Designing a minibinder for a bacterial cupin protein

Our target is a cupin domain-containing protein from bacteria, or possibly just one domain of it.

Here is its sequence: MWGPCPPFLPKGCGISVLHGDPAQNNADIFLKVPANSILPRHWHTSAERMVLVSGELHVTYDGHRTAVLKPGTYAYGPAKLPHKAECKKGGPCILFIAFESPVDAVPSEGAPKK

We start from this helical minibinder of 83 residues: MSVEDRAVEKAVELARRYGLEPDERKLRKHIRIAHEEFKDMPDGRALMRLFLAFAFLANVKGPLPPEVAGYMGDEVAEVLEED

Predicted starting complex, target first:
């Protein structure tokens, strides 16, 4: 049912392709991460436009305050901007994500600038 | 017939009733996901409706107003609640 995530994402992570082809432009996906999961700092080649469908997700883009996403909350992540996230207790976080460019996720090391 | 099979049958029926061309395989996949993820949650019906509205909007050909997608999602969620 759920497809695999990149290995740096937490155990129990899943991706479902909702529309399009993730190797091509303009794919839509659902991303699931389990409750109490940490998404380590990473970036995407593409900008991402997101709506949280379930759960509560706290997202921190480098240089920005932590955003709290609840079901129905929209968020925009610019291309190549590193970010981290935490899925809180109370159920899996499921995101709708629209990508402009082919889907990727690149782990990012080092301390974020403050 | 499984509850999921009935839900898929309903989804295809609704899409065709509105003159839309459904992608049954994609709809079935996401109906199964919605059922598995949300059936035991306190707000499960509302979450299924939201999740399935996205699934309909992405996986039918033809003009689909968002409020009708929400209605379709809710109708399918109702079938999934029948045990």
């Amino acid at each position: 049912m759920w497809g695999p995530c990149p290995p740096f994402l937490p155990k129990g992570c899943g991706i479902s392709v909702l529309h399009g082809d993730p190797a091509q432009n303009n794919a839509d996906i659902f991303l699931k991460v389990p409750a109490n999961s940490i998404l380590p700092r990473h970036w995407h080649t593409s900008a991402e436009r997101m709506v949280l469908v379930s759960g509560e997700l706290h997202v921190t883009y480098d240089g920005h305050r932590t955003a709290v996403l609840k079901p129905g909350t929209y968020a925009y992540g610019p291309a190549k901007l590193p970010h981290k996230a935490e899925c809180k207790k109370g159920g899996p976080c499921i995101l709708f994500i629209a990508f402009e460019s082919p889907v990727d996720a690149v782990p990012s090391e080092g301390a974020p600038k403050k | 017939m499984s509850v999921e099979d009935r839900a898929v049958e309903k989804a295809v029926e609704l899409a065709r009733r509105y003159g839309l061309e459904p992608d049954e395989r994609k709809l079935r996949k996401h109906i199964r996901i919605a059922h598995e993820e949300f059936k035991d949650m306190p707000d499960g019906r509302a979450l299924m409706r939201l999740f399935l509205a996205f699934a309909f909007l992405a996986n039918v050909k033809g003009p689909l107003p968002p409020e009708v997608a929400g209605y379709m999602g809710d109708e399918v969620a109702e079938v999934l609640e029948e045990d």

The site lies mostly on the target's strands. There, L18, F30, V51, V53, I94 and F96 offer a hydrophobic surface, accompanied by polar S16 and S54 and positively charged K32. Its loops contribute M1, W2 and P92. The binder meets this site with its second and third helices.

Everything we say about binding is estimated from structural models, and none of it has been tested in the laboratory. Each trial mutates the best design so far, which we call the parent sequence, and is compared with it.

We begin with N59H, in the binder's third helix. Predicted affinity increases. The asparagine forms a hydrogen bond to the backbone of target L18, whereas the histidine rests against that leucine. A ring may suit this spot because it offers a broader surface to a nonpolar neighbor. H59 joins the parent sequence.

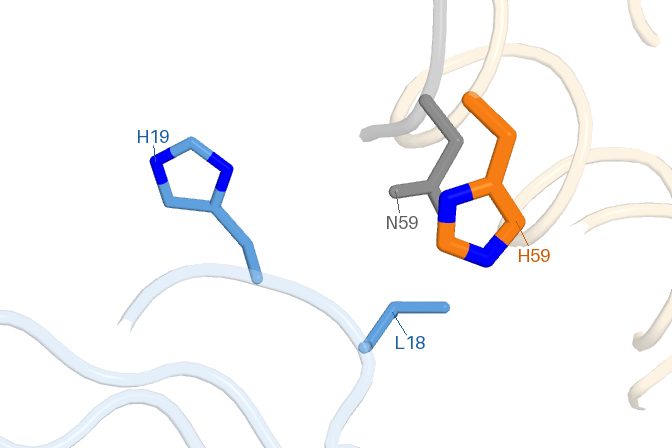
N59H is shown near target L18 and H19, with the old side chain in gray, the new one in orange and target residues in blue. In every panel, a dashed line is a polar contact in that particular model; only those that persist from model to model count as bonds in the text.

In the same helix we try L50Y+A55Q, and predicted binding is much weaker. In the parent sequence, L50 lies against target V53 and A55 just grazes target L18. The variant cannot be placed reliably on the target, so we have no new contacts to read. Both mutations add bulk and polarity beside hydrophobic residues, and either could be responsible.

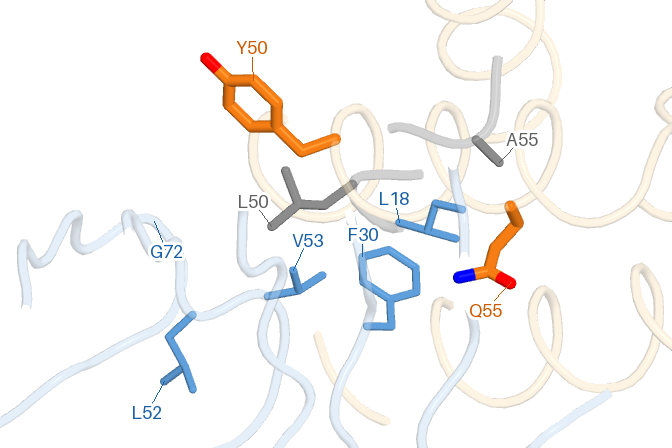
L50Y+A55Q is shown with target L18, F30 and V53.

Next is E37D+F54M, which comes out far behind in the prediction. Binder E37, in the second helix, makes a hydrogen bond to target W2 and a salt bridge to target K32, and also touches I94. Binder F54 meets target F30, V51 and F96. Again, no dependable bound arrangement emerges. A shorter acid might reach its partners less well, and methionine lacks the aromatic ring, but this trial cannot separate the two.

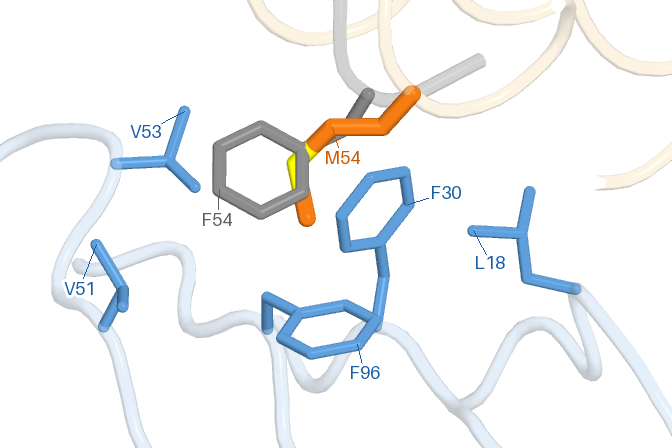
F54M is shown with target F30, V51, V53 and F96.

With L47A+F54L, both in the third helix, predicted binding is stronger. Binder L47 touches target S54 and P71, while the smaller alanine sits against V53 and S54. Leucine at binder position 54 keeps target F30 and F96 but gives up V51, and binder M41 gains contact with target S54. Perhaps smaller nonpolar side chains let the helix settle more comfortably, though we cannot credit either alone. Both are carried forward.

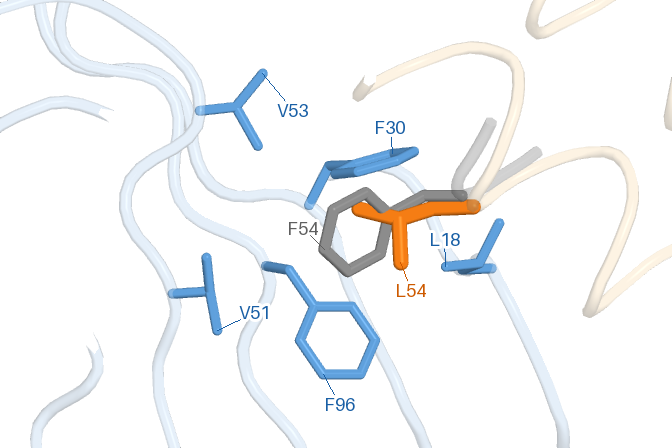
F54L is shown with target F30, V51, V53 and F96.

Now consider L14I+I33K. Predicted affinity decreases sharply. Position 14, in the first helix, has no lasting contact with the target in either form. Binder I33 leans against target M1 and W2, but the lysine meets S16 instead. Nearby, binder H30 loses its hydrogen bond to target S16, R32 loses target M1, and E37 loses its close fit against target K32. Replacing a hydrophobic side chain with a charged one plausibly unsettles the second helix's fit, although L14I may contribute.

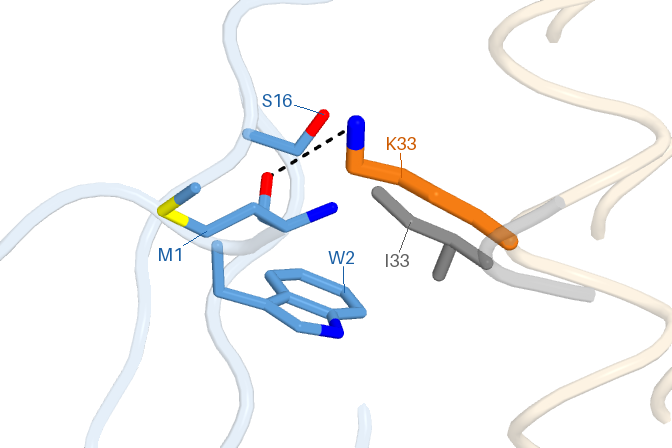
I33K is shown with target M1, W2 and S16.

Back in the third helix, F51P+L54V makes predicted binding much weaker. Binder F51 spans target F30, V53 and I94, of which proline retains only V53. Valine keeps target F30 but no longer reaches F96. Binder E37 also loses target I94, and M41 loses target S54. The likely cost is poorer coverage of the hydrophobic surface, perhaps compounded by proline's tendency to disrupt helices.

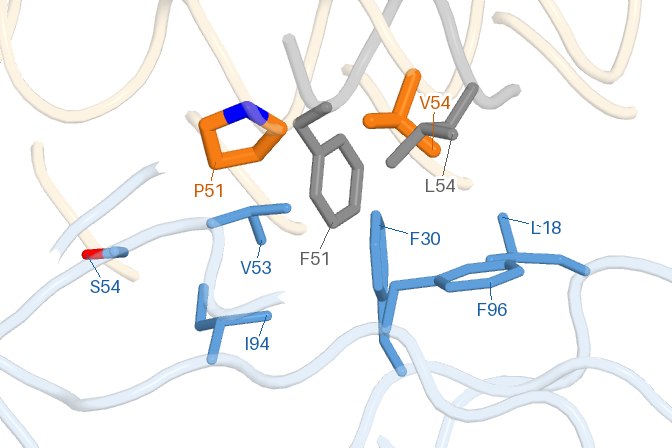
F51P+L54V is shown with target F30, V53, I94 and F96.

P42K changes the loop between the second and third helices, and predicted affinity decreases. Neither proline nor lysine stays in contact with the target, so the contacts do not explain this result. We keep the proline.

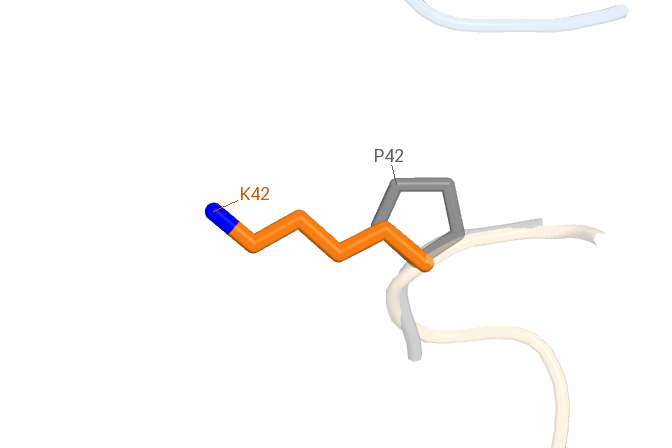
P42K is shown with no target residue close enough to draw.

Our next trial, K29E+F51N, falls far behind in the prediction. Binder K29 only brushes target M1, S16 and V17, whereas F51 nestles among hydrophobic residues. The model finds no trustworthy placement for the variant. A small polar amide seems a poor substitute for that ring, but the charge reversal at position 29 could matter too.

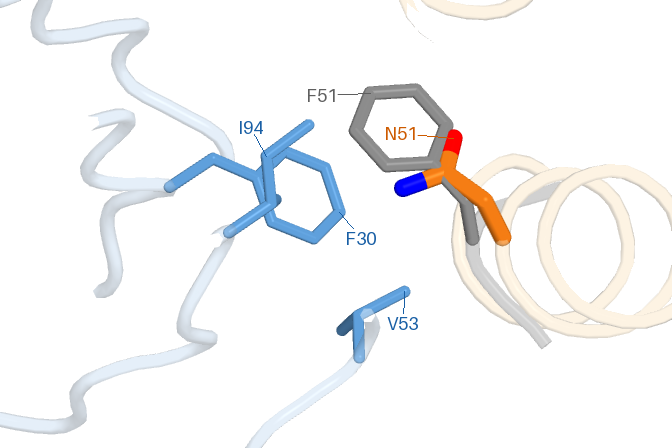
F51N is laid onto the earlier design's pose, beside target F30, V53 and I94.

For H30F+F51Y, we see a large decrease in predicted affinity. The new phenylalanine at binder position 30 still touches target L18 and F30, but cannot make histidine's hydrogen bond to S16. The tyrosine keeps the same target partners as F51, namely F30, V53 and I94, while bringing a hydroxyl group into nonpolar surroundings. Either the missing bond or the added hydroxyl could be costly.

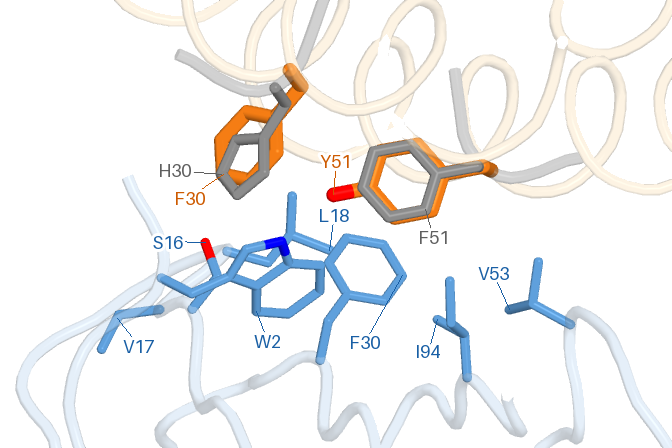
H30F+F51Y is shown with target S16, L18, F30, V53 and I94.

Then we try E37D by itself, and predicted binding is far weaker. Aspartate preserves the hydrogen bond to target W2 and the salt bridge to K32, yet loses the close fit against K32 and I94. Binder H59 also loses contact with target L18. Since the charge is unchanged, we can infer that glutamate's extra methylene group matters, probably by supplying reach and nonpolar surface.

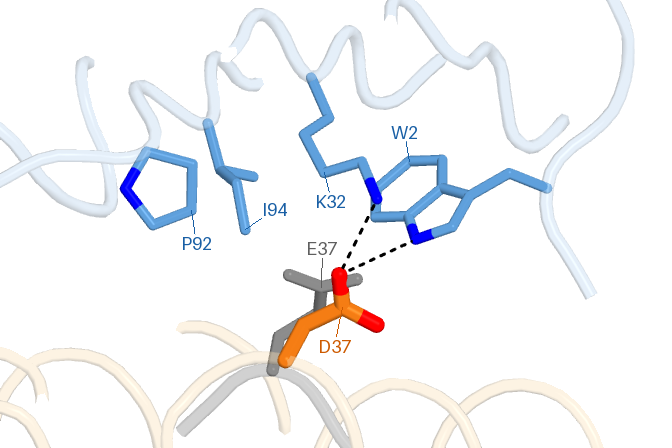
E37D is shown with target W2, K32, P92 and I94.

L57F+G73A, in the third and fourth helices, comes out ahead in the prediction. Neither position engages the target consistently, before or after, although binder K29 gains a hydrogen bond to the backbone of target V17. Alanine generally favors a helix more than glycine does, and phenylalanine might fill space within the binder, but these explanations are guesses. Both mutations enter the parent sequence.

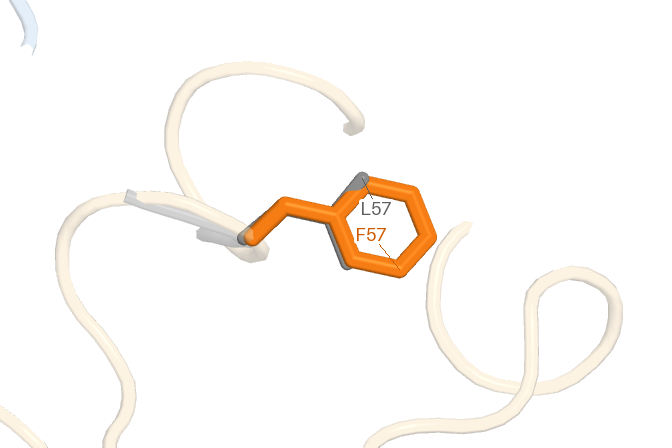
L57F is shown with no target residue near enough to draw.

Returning to the loop, M41L+P42K leaves predicted affinity essentially unchanged. Binder M41 rests against target S54 and P92, while leucine only skims those residues, along with G90 and G91. Position 42 still has no regular partner. The methionine contacts therefore look dispensable here, though the contacts do not tell us why the earlier cost of P42K fails to appear. The parent sequence stays as it is.

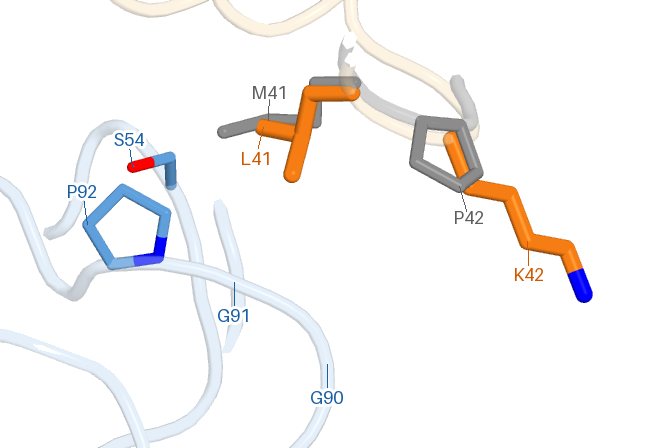
M41L+P42K is shown with target S54, G90, G91 and P92.

With R32K+F51Y, predicted binding is much weaker. Lysine at binder position 32 touches target M1 just as arginine does, and tyrosine again keeps the partners of F51. Binder H59 gains a hydrogen bond to the backbone of target L18, but H30 loses its bond to target S16, and E37 fits less closely against target K32. Both trials containing F51Y do badly, which casts suspicion on the hydroxyl, although neither isolates it.

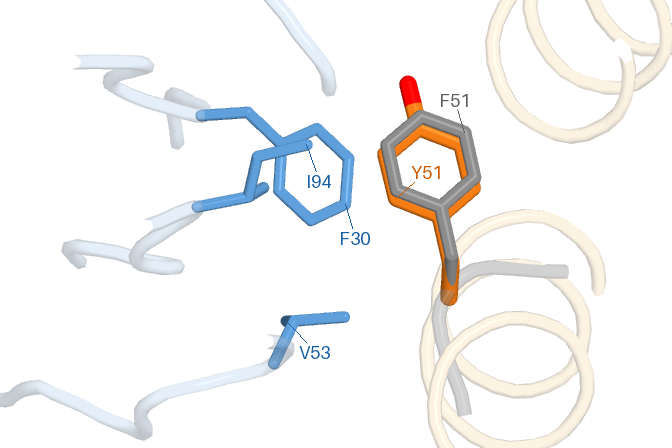
F51Y is shown with target F30, V53 and I94.

L54F+V79I comes out about level in the prediction. The restored phenylalanine adds target V51 and V53 to leucine's partners, F30 and F96. Binder position 79 remains off the interface, and K29 loses its hydrogen bond to target V17. Broader contact evidently need not raise predicted affinity, and we keep neither mutation.

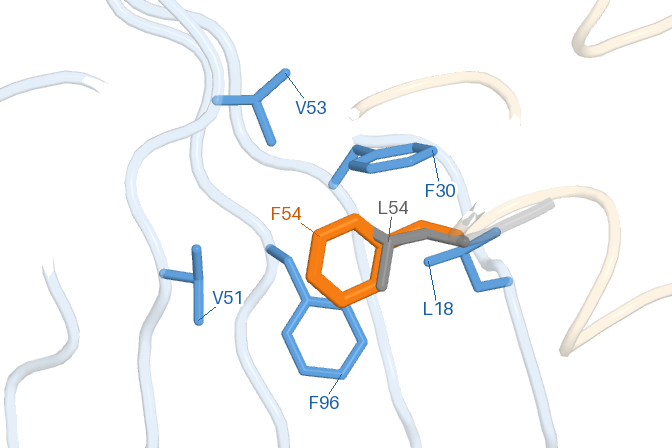
L54F is shown with target F30, V51, V53 and F96.

In the fourth helix, D74E leaves predicted binding about the same. Neither acid has a persistent partner on the target, and the charge is conserved, which may be why the extra length matters so little here. D74 stays.

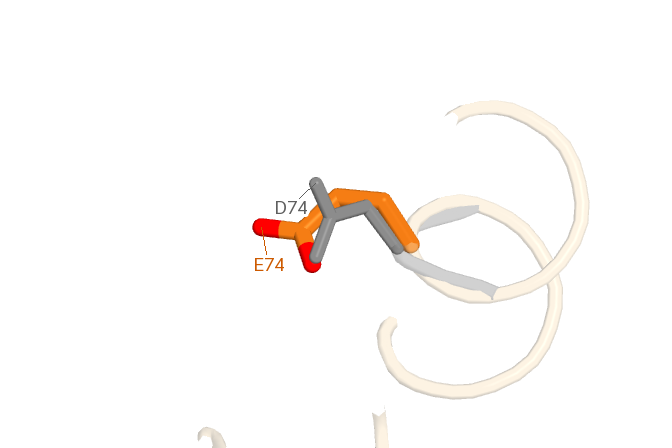
D74E is shown with no target residue within drawing range.

Y71F, also in the fourth helix, makes little difference to predicted affinity. Neither ring maintains contact with the target. Binder K29 again loses its hydrogen bond to target V17, suggesting that this bond is not decisive. The mutation is not carried forward.

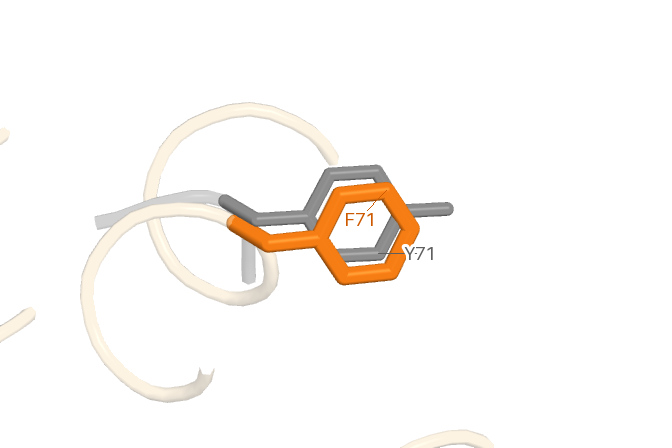
Y71F is shown with no target residue close enough to include.

The best design overall thus carries L47A+F54L+L57F+N59H+G73A. It comes out far ahead of the starting design in the prediction, and its interface is modeled with confidence.

Here is its sequence: MSVEDRAVEKAVELARRYGLEPDERKLRKHIRIAHEEFKDMPDGRAAMRLFLALAFFAHVKGPLPPEVAGYMADEVAEVLEED

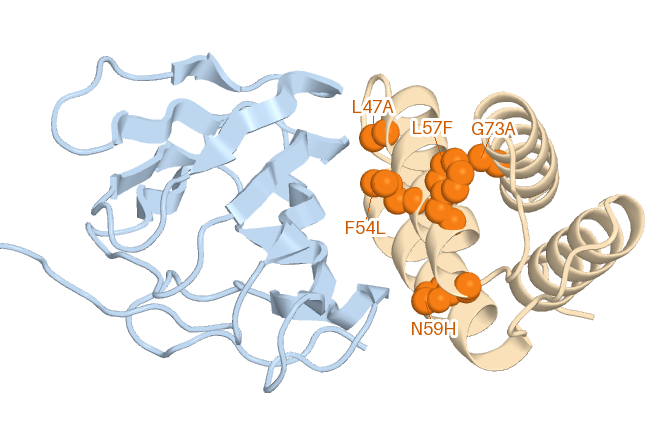
The whole final complex is shown with the target in pale blue, the binder in pale orange and the side chains that differ from the start as orange spheres.

So what does this target want from a binder? On the second helix, the predictions favor glutamate at position 37, long enough to lie against target K32 and I94 while making its salt bridge and its hydrogen bond to W2. Judging from paired mutations, they also favor a hydrophobic residue at 33, beside target M1 and W2, and histidine at 30, which combines ring contact with a hydrogen bond to target S16.

On the third helix, the predictions favor a nonpolar face. Phenylalanine at 51 covers target F30, V53 and I94, with alanine at 47 and leucine at 50 also meeting V53. Either leucine or phenylalanine at 54 reaches target F96, and histidine is preferred to asparagine at 59, beside target L18.

The predictions argue against shortening binder E37 and, less certainly, against charge at 33, proline or polar groups at 51, and bulky polar residues at 50 and 55. What they favor is a well-covered hydrophobic patch, with polar side chains of the appropriate length meeting the partners around it.